Side-chain swaps in a nanobody against a putative DrsE domain protein

The target is a bacterial putative DrsE domain protein: MKKFLFILTNQPYNGTDNAYNALRLAKTLKEKGEEVRIFLMNNAVDLARNSTKKPENYDVDLVAMLKELYASGAMLKVCGSCQTRCGLHAGEPYFEAEVKGSMDILSEWVRQCDQAMTF

The starting nanobody, numbered sequentially rather than by an antibody scheme, is: DVQLVESGGGLVQPGGSLRLSCAASGFTSSIYMMGWFRQAPGKEREFIGAIRWSSGKTWYAYSEKGRFTISRDNSKNTLYLQMNSLRPEDTAVYYCAALLRKRGLRLGIAYWGQGTLVTVSS

Backbone model:
């Protein structure tokens, strides 16, 4: 079992499939029996906020995808200092207080994982 | 061995209510989180919602907000799903899943129940 770190940095629903492809790869690797860790920072922290809603032109609920991965055993941490500054919903709480993360946690995960990928 | 046993499924008329239970047993670590999923015939498994075991904090898939409520009984290691205003499209096999806490920041592999069938039909 290899350890894969996904660092997501981009605003969800930003006119690209950046977040979708990251979460889809994470789900695929987890289904193949690999360990998946997801760290959200910058504007990607909006993926952890209930106020981020799927636009009409999207057929995939990215917040629901993230929550599904978390509930099925993917490790999830979300940059704590970004909470007040980042995303379209800056200042709003994350859906779950236990996911609040730090640079110390990110540094541990970078050191522990077999691969780290930034989206 | 860890076992999750769902119960409470059955036949119910549209507009009705049903409460599902999932009893967890056979584990040596504490429960970190539990959740509900469902799979209708010919469809992919769908996330309903989950609960952080220690805090009781819940979160749901967007489409299920308002009709379904997740709760737990810590003393019985039992997860509940209260389903109200049921519709024929809620017909599915309902599964619970559990994630056990491991030492440190690591989480264990999720455990799955066998499922309980809910049929909503007039």
């Amino acid at each position: 079992m290899k350890k894969f770190l996904f660092i997501l940095t981009n605003q969800p629903y930003n006119g690209t499939d950046n977040a979708y492809n990251a979460l889809r790869l994470a789900k695929t690797l987890k289904e193949k029996g690999e360990e998946v860790r997801i760290f959200l920072m910058n504007n990607a922290v909006d993926l952890a906020r209930n106020s981020t809603k799927k636009p009409e032109n999207y057929d995939v609920d990215l917040v629901a995808m993230l929550k599904e991965l978390y509930a099925s055993g993917a490790m999830l941490k979300v940059c704590g200092s970004c909470q007040t500054r980042c995303g379209l919903h800056a200042g709003e709480p994350y859906f779950e207080a236990e996911v609040k993360g730090s640079m110390d946690i990110l540094s541990e995960w970078v050191r522990q994982c077999d691969q780290a990928m930034t989206f | 061995d860890v076992q999750l046993v769902e119960s409470g499924g059955g036949l119910v008329q549209p507009g009705g209510s049903l409460r599902l239970s999932c009893a967890a047993s056979g584990f040596t670590s504490s429960i970190y989180m539990m959740g509900w999923f469902r799979q209708a015939p010919g469809k992919e498994r769908e996330f309903i919602g989950a609960i952080r075991w220690s805090s009781g904090k819940t979160w749901y898939a967007y489409s299920e907000k308002g009709r379904f409520t997740i709760s737990r009984d810590n003393s019985k290691n039992t997860l509940y799903l209260q389903m109200n205003s049921l519709r024929p499209e809620d017909t599915a096999v309902y599964y619970c899943a559990a994630l056990l806490r491991k030492r440190g920041l690591r989480l264990g592999i999720a455990y799955w129940g066998q499922g309980t069938l809910v049929t909503v039909s007039s």

All structures and rankings here are computed predictions, not measurements of binding.

What happens when the binder takes W59D in CDR2, with L99K and R106W in CDR3? The variant ranks lower than the start, which remains the template, the best design so far. In the template, Trp59 lies against the target's Lys67, Tyr70, Phe95 and Glu96, Leu99 meets target Gly73, and Arg106 sits near the like-charged target Lys3. The variant cannot be placed reliably, and no single swap can be blamed.

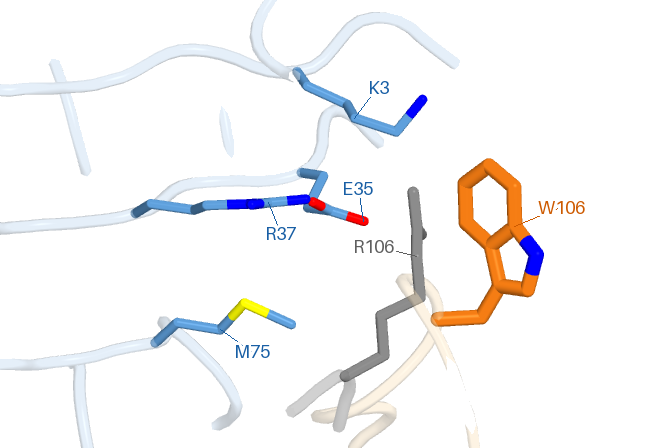
R106W, overlaid on the template's pose, with the old side chain gray, the new one orange, and target Lys3, Glu35, Arg37 and Met75 blue. The close-ups each come from a single predicted structure, whose polar contacts are dashed; the text counts only contacts that most of the models share.

How does R52D in CDR2 fare alone? It ranks far lower. The binder's Arg52 hydrogen-bonds to target Tyr70, forms a salt bridge with Glu96 and rests against Glu98. Aspartate leaves the binding position uncertain, plausibly because those two glutamates repel its negative charge.

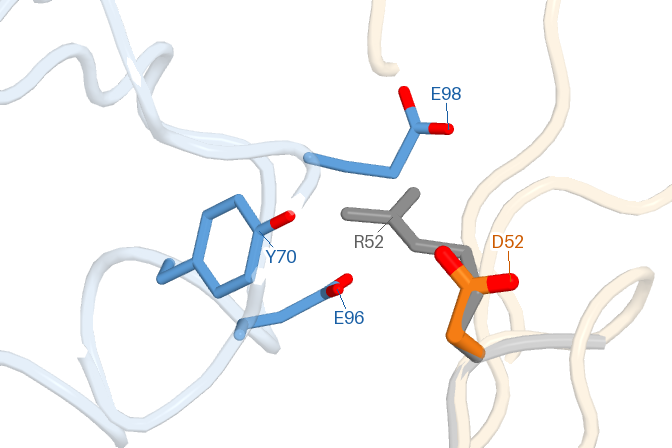
R52D on the template's pose, beside target Tyr70, Glu96 and Glu98.

What about R52Q with the CDR3 swaps L99W and A110L? This trial also falls far below the template, with no dependable pose. Glutamine removes the charge facing target Glu96, while the other swaps add bulk beside target Gly73 and Ser72. Either effect could contribute.

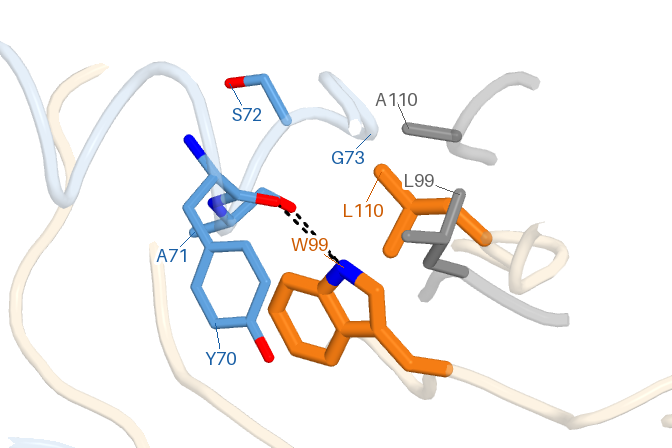
L99W and A110L near target Tyr70, Ala71, Ser72 and Gly73.

Where does W59Q land by itself? It lands far lower, and the model finds no convincing complex. Tryptophan's broad ring spans target Lys67, Tyr70, Phe95 and Glu96, a surface that a slim, polar glutamine probably cannot cover.

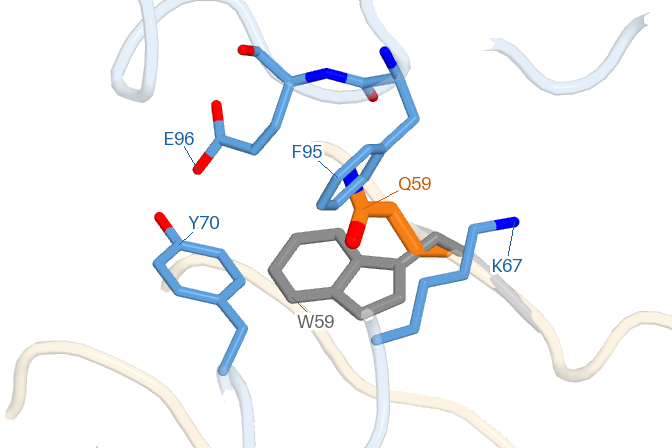
W59Q on the template's pose, with target Lys67, Tyr70, Phe95 and Glu96.

What comes of combining R52S with L107Q and I109T in CDR3? The ranking is about level, so the template stays. Ser52 replaces arginine's several contacts with a hydrogen bond to target Glu96. Gln107 gives up leucine's packing against target Met75 and only grazes Gly73, while binder position 109 has no steady partner either way. Arginine at 52 is therefore replaceable, at least in this company.

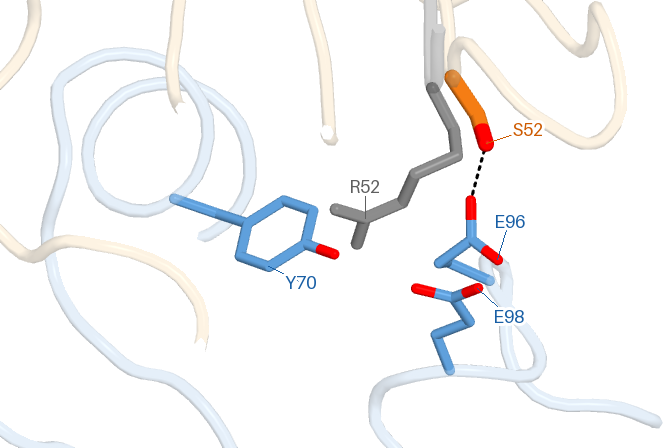
R52S beside target Tyr70, Glu96 and Glu98.

How do R106N, L107V and I109T, all in CDR3, do together? They rank higher, and this variant becomes the template. Asn106 removes the positive charge near target Lys3 and brushes Lys77, Val107 keeps only a light touch on target Met75, and Thr109 makes no lasting contact. The binder also shifts, bringing its Tyr32, Phe47 and Ala50 against target Tyr70, Ser72 and Ala71, respectively. Relief of charge repulsion may help, but the trial does not separate the swaps.

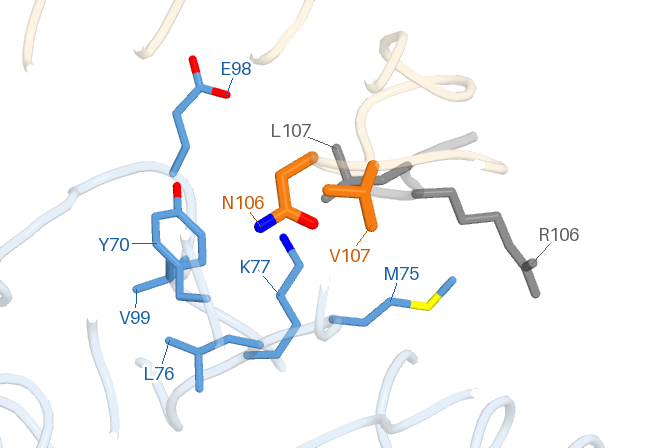
R106N and L107V on the variant's pose, near target Tyr70, Met75, Lys77 and Glu98.

What does A50W in CDR2 do? It drops the design far lower, with no trustworthy pose. The binder's Ala50 sits directly against target Ala71, and two methyl groups so close together probably leave no room for a double ring.

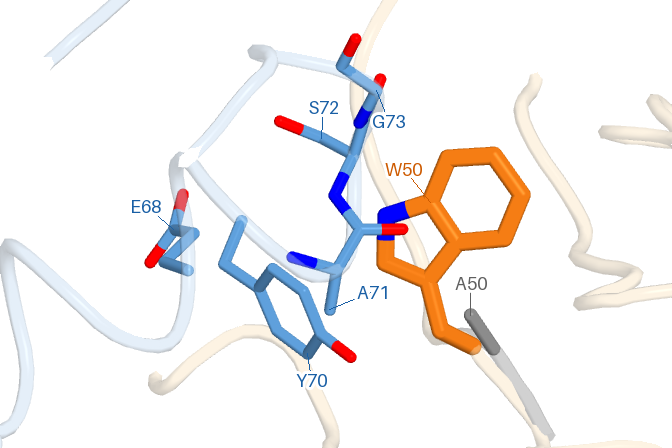
A50W on the template's pose, facing target Glu68, Tyr70, Ala71 and Ser72.

How does N106Y compare? It ranks about the same and is not kept. The binder's asparagine skims target Lys77, whereas tyrosine lies against Met75. A ring suits methionine's nonpolar side chain, yet this added contact brings no clear gain.

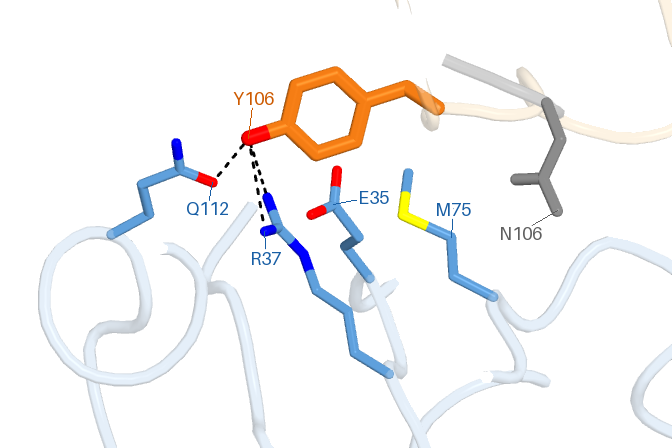
N106Y on the variant's pose, near target Glu35, Arg37, Met75 and Gln112.

What follows from W59R? The design ranks far lower and has no settled placement. In this template, Trp59 covers target Ala71 as well as its earlier partners. Arginine could in principle pair with target Glu96, but it lacks the aromatic face and would bring positive charge near Lys67.

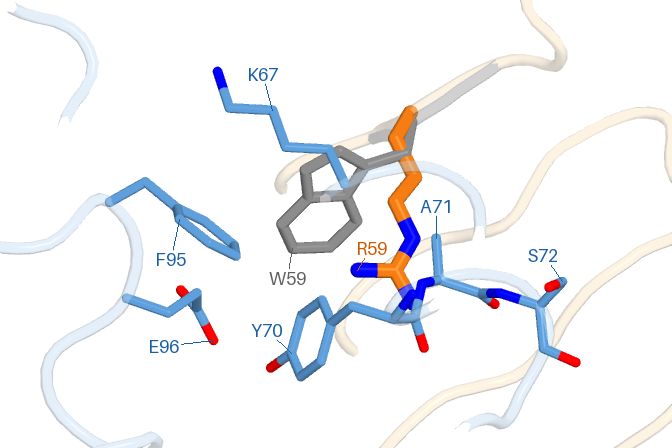
W59R on the template's pose, among target Lys67, Tyr70, Ala71, Phe95 and Glu96.

And if R52Q comes with R101Y and N106V in CDR3? The result is a far lower rank and an unresolved pose. The template's Arg52 forms salt bridges with target Glu96 and Glu98, and its Arg101 also pairs with Glu98. Losing both charges seems costlier than altering Asn106's faint contact with target Lys77, though none of these swaps is tested alone.

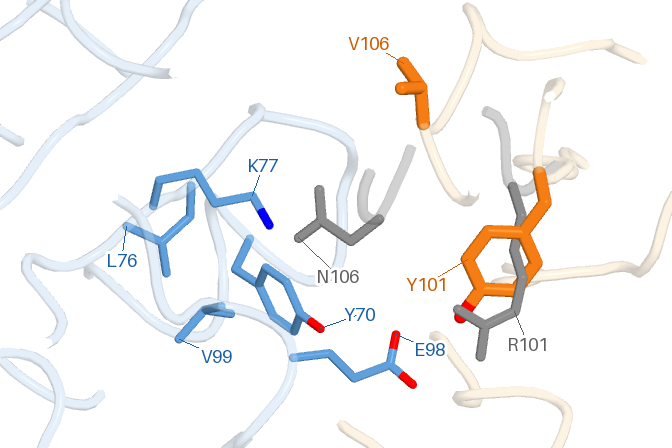
N106V and R101Y on the template's pose, near target Tyr70, Lys77 and Glu98.

Where does L99Y leave the design? Its rank is essentially unchanged, and leucine stays. The binder's Leu99 only just reaches target Gly73, while tyrosine rests against it and hydrogen-bonds to the backbone of Ser72. A larger residue can evidently fit here without being an advantage.

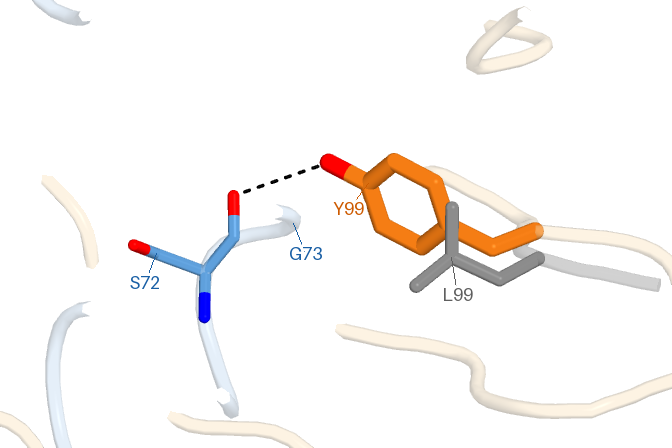
L99Y beside target Ser72 and Gly73.

What is the effect of W59G? The variant ranks far lower and cannot be positioned with confidence. Glycine has no side chain to lay across the target patch around Tyr70 and Phe95. Since it adds neither charge nor bulk, the missing ring looks like the common problem among swaps at this position.

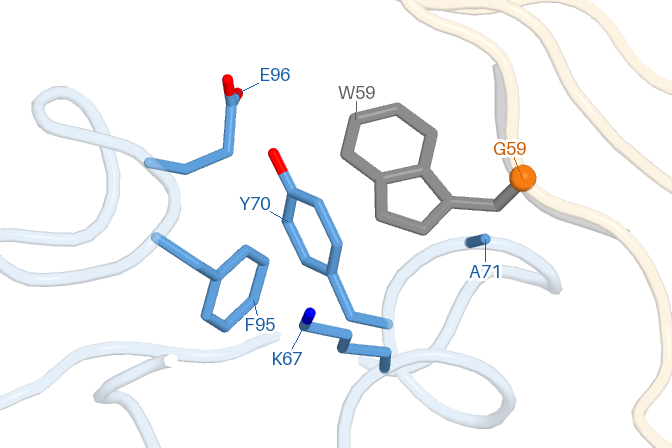
W59G on the template's pose, with target Lys67, Tyr70, Phe95 and Glu96.

How does the binder respond to M33Y in CDR1? It ranks far lower, with no reliable complex. Its Met33 nestles against target Tyr70 and Ala71. Flexible methionine can mould itself to that helix surface, where a rigid, wider tyrosine probably crowds it.

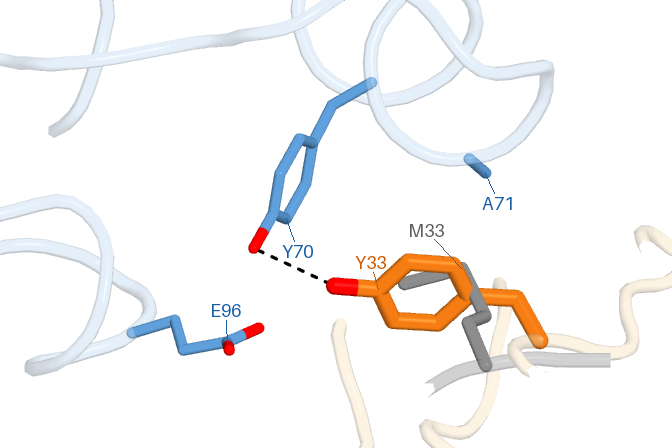
M33Y near target Tyr70, Ala71 and Glu96.

What does L99T bring? It ranks higher and is carried into the template. Threonine lightly touches target Ala71 as well as leucine's neighbor Gly73, and the binder moves. Its framework Phe37 and Phe47 gain packing against target Ala71 and Lys67, respectively, and its Arg52 regains the hydrogen bond to Tyr70. In exchange, binder Phe47 leaves target Ser72, Ala50 leaves Ala71, and Lys57 loses a hydrogen bond to the target's Phe95 backbone. The smaller side chain may help by letting the surrounding surfaces settle differently.

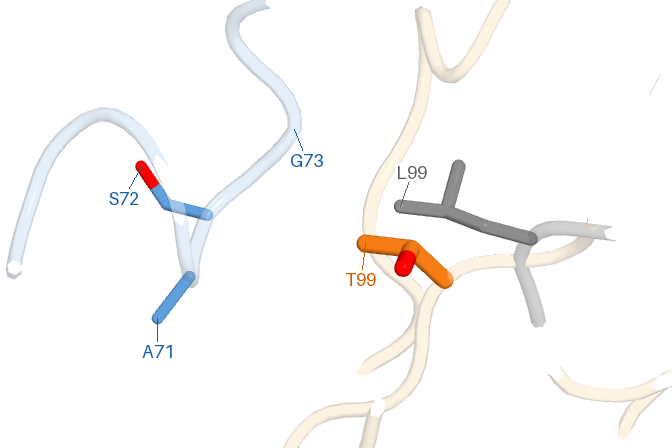
L99T beside target Ala71, Ser72 and Gly73.

What happens with one swap in each CDR, M33Y, K57Y and T99Y? Together they rank far lower, leaving the pose in doubt. The binder's Met33 packs against target Tyr70 and Ala71, whereas its Lys57 only skims Phe95 and Glu96, and its Thr99 skims Ala71 and Gly73. M33Y is the likeliest cause, given its result alone, though the others may contribute.

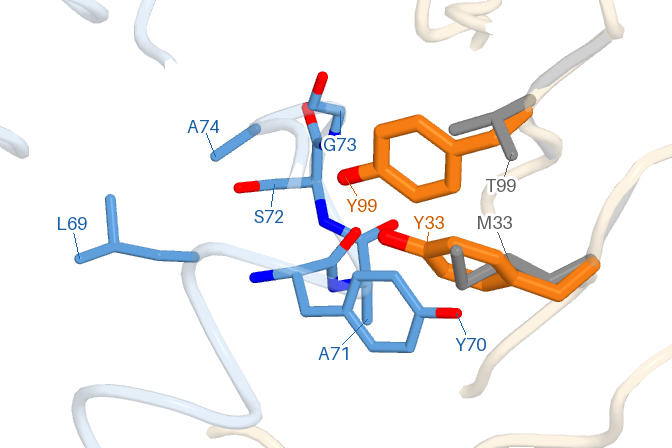
M33Y and T99Y on the template's pose, along target Tyr70, Ala71, Ser72 and Gly73.

How does W59R fare on the present template? Again it ranks far lower, without a credible placement. The binder's Trp59 still lies across target Lys67, Tyr70, Phe95 and Glu96, so the shifted pose appears to depend on the ring too.

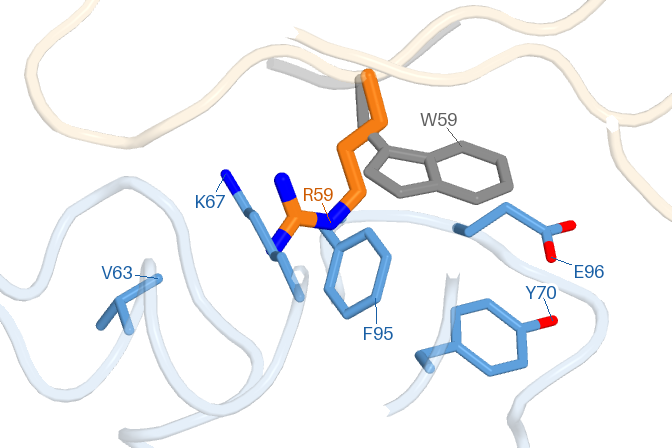
W59R on the template's pose, among target Val63, Lys67, Tyr70, Phe95 and Glu96.

What comes of V107E in CDR3? It ranks far higher and becomes the template. Valine has no steady target contact, and glutamate merely grazes target Glu35, a like charge, so the local contacts do not explain the gain. New packing appears elsewhere, with binder Tyr62 against target Ala64, Ser63 against Asn50, and Leu105 against Met75.

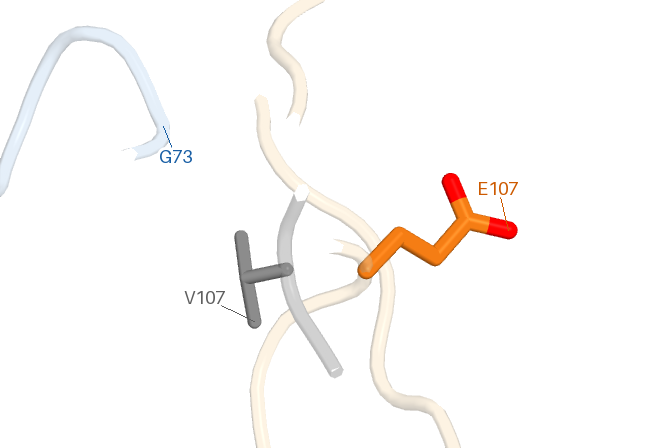
V107E with target Gly73.

This design is the best of the series. It carries L99T, R106N, V107E (leucine at the start) and I109T, ranks far higher than the starting nanobody, and has a confidently predicted interface. Its sequence is: DVQLVESGGGLVQPGGSLRLSCAASGFTSSIYMMGWFRQAPGKEREFIGAIRWSSGKTWYAYSEKGRFTISRDNSKNTLYLQMNSLRPEDTAVYYCAATLRKRGLNEGTAYWGQGTLVTVSS

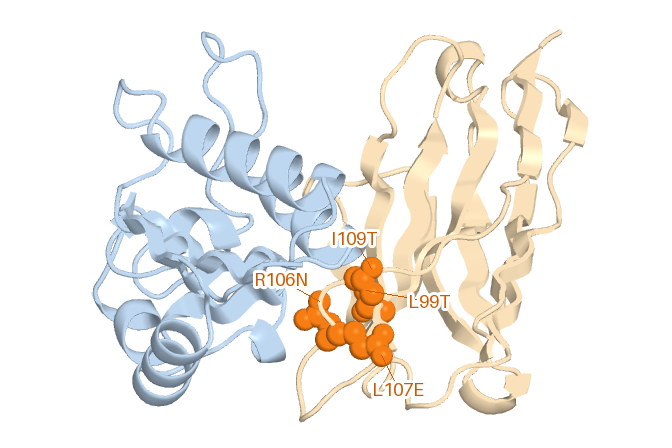
The whole final complex, with the target pale blue, the binder pale orange, and side chains that differ from the start as orange spheres.

Against this target, the predictions favor covering the helix from Lys67 to Ser72, and nearby Phe95, with aromatic and nonpolar side chains. The binder's Trp59 and Met33 have the clearest support, joined in the final model by Tyr32, Phe37 and Phe47. The target's Glu96 and Glu98 suit a positive partner such as binder Arg52, although a hydrogen-bonding serine holds level in one combination.

In the binder's CDR3, the favored set is a small threonine at 99, a neutral residue at 106 and glutamate at 107, whose benefit seems indirect. In the final model, Asn106 hydrogen-bonds to the backbone of target Gly73 and Ala74, while binder Leu105 lies against target Met75, Lys77 and Trp109. The predictions argue against giving up the binder's tryptophan at 59, putting an acid at 52, or placing bulky rings at 33 and 50.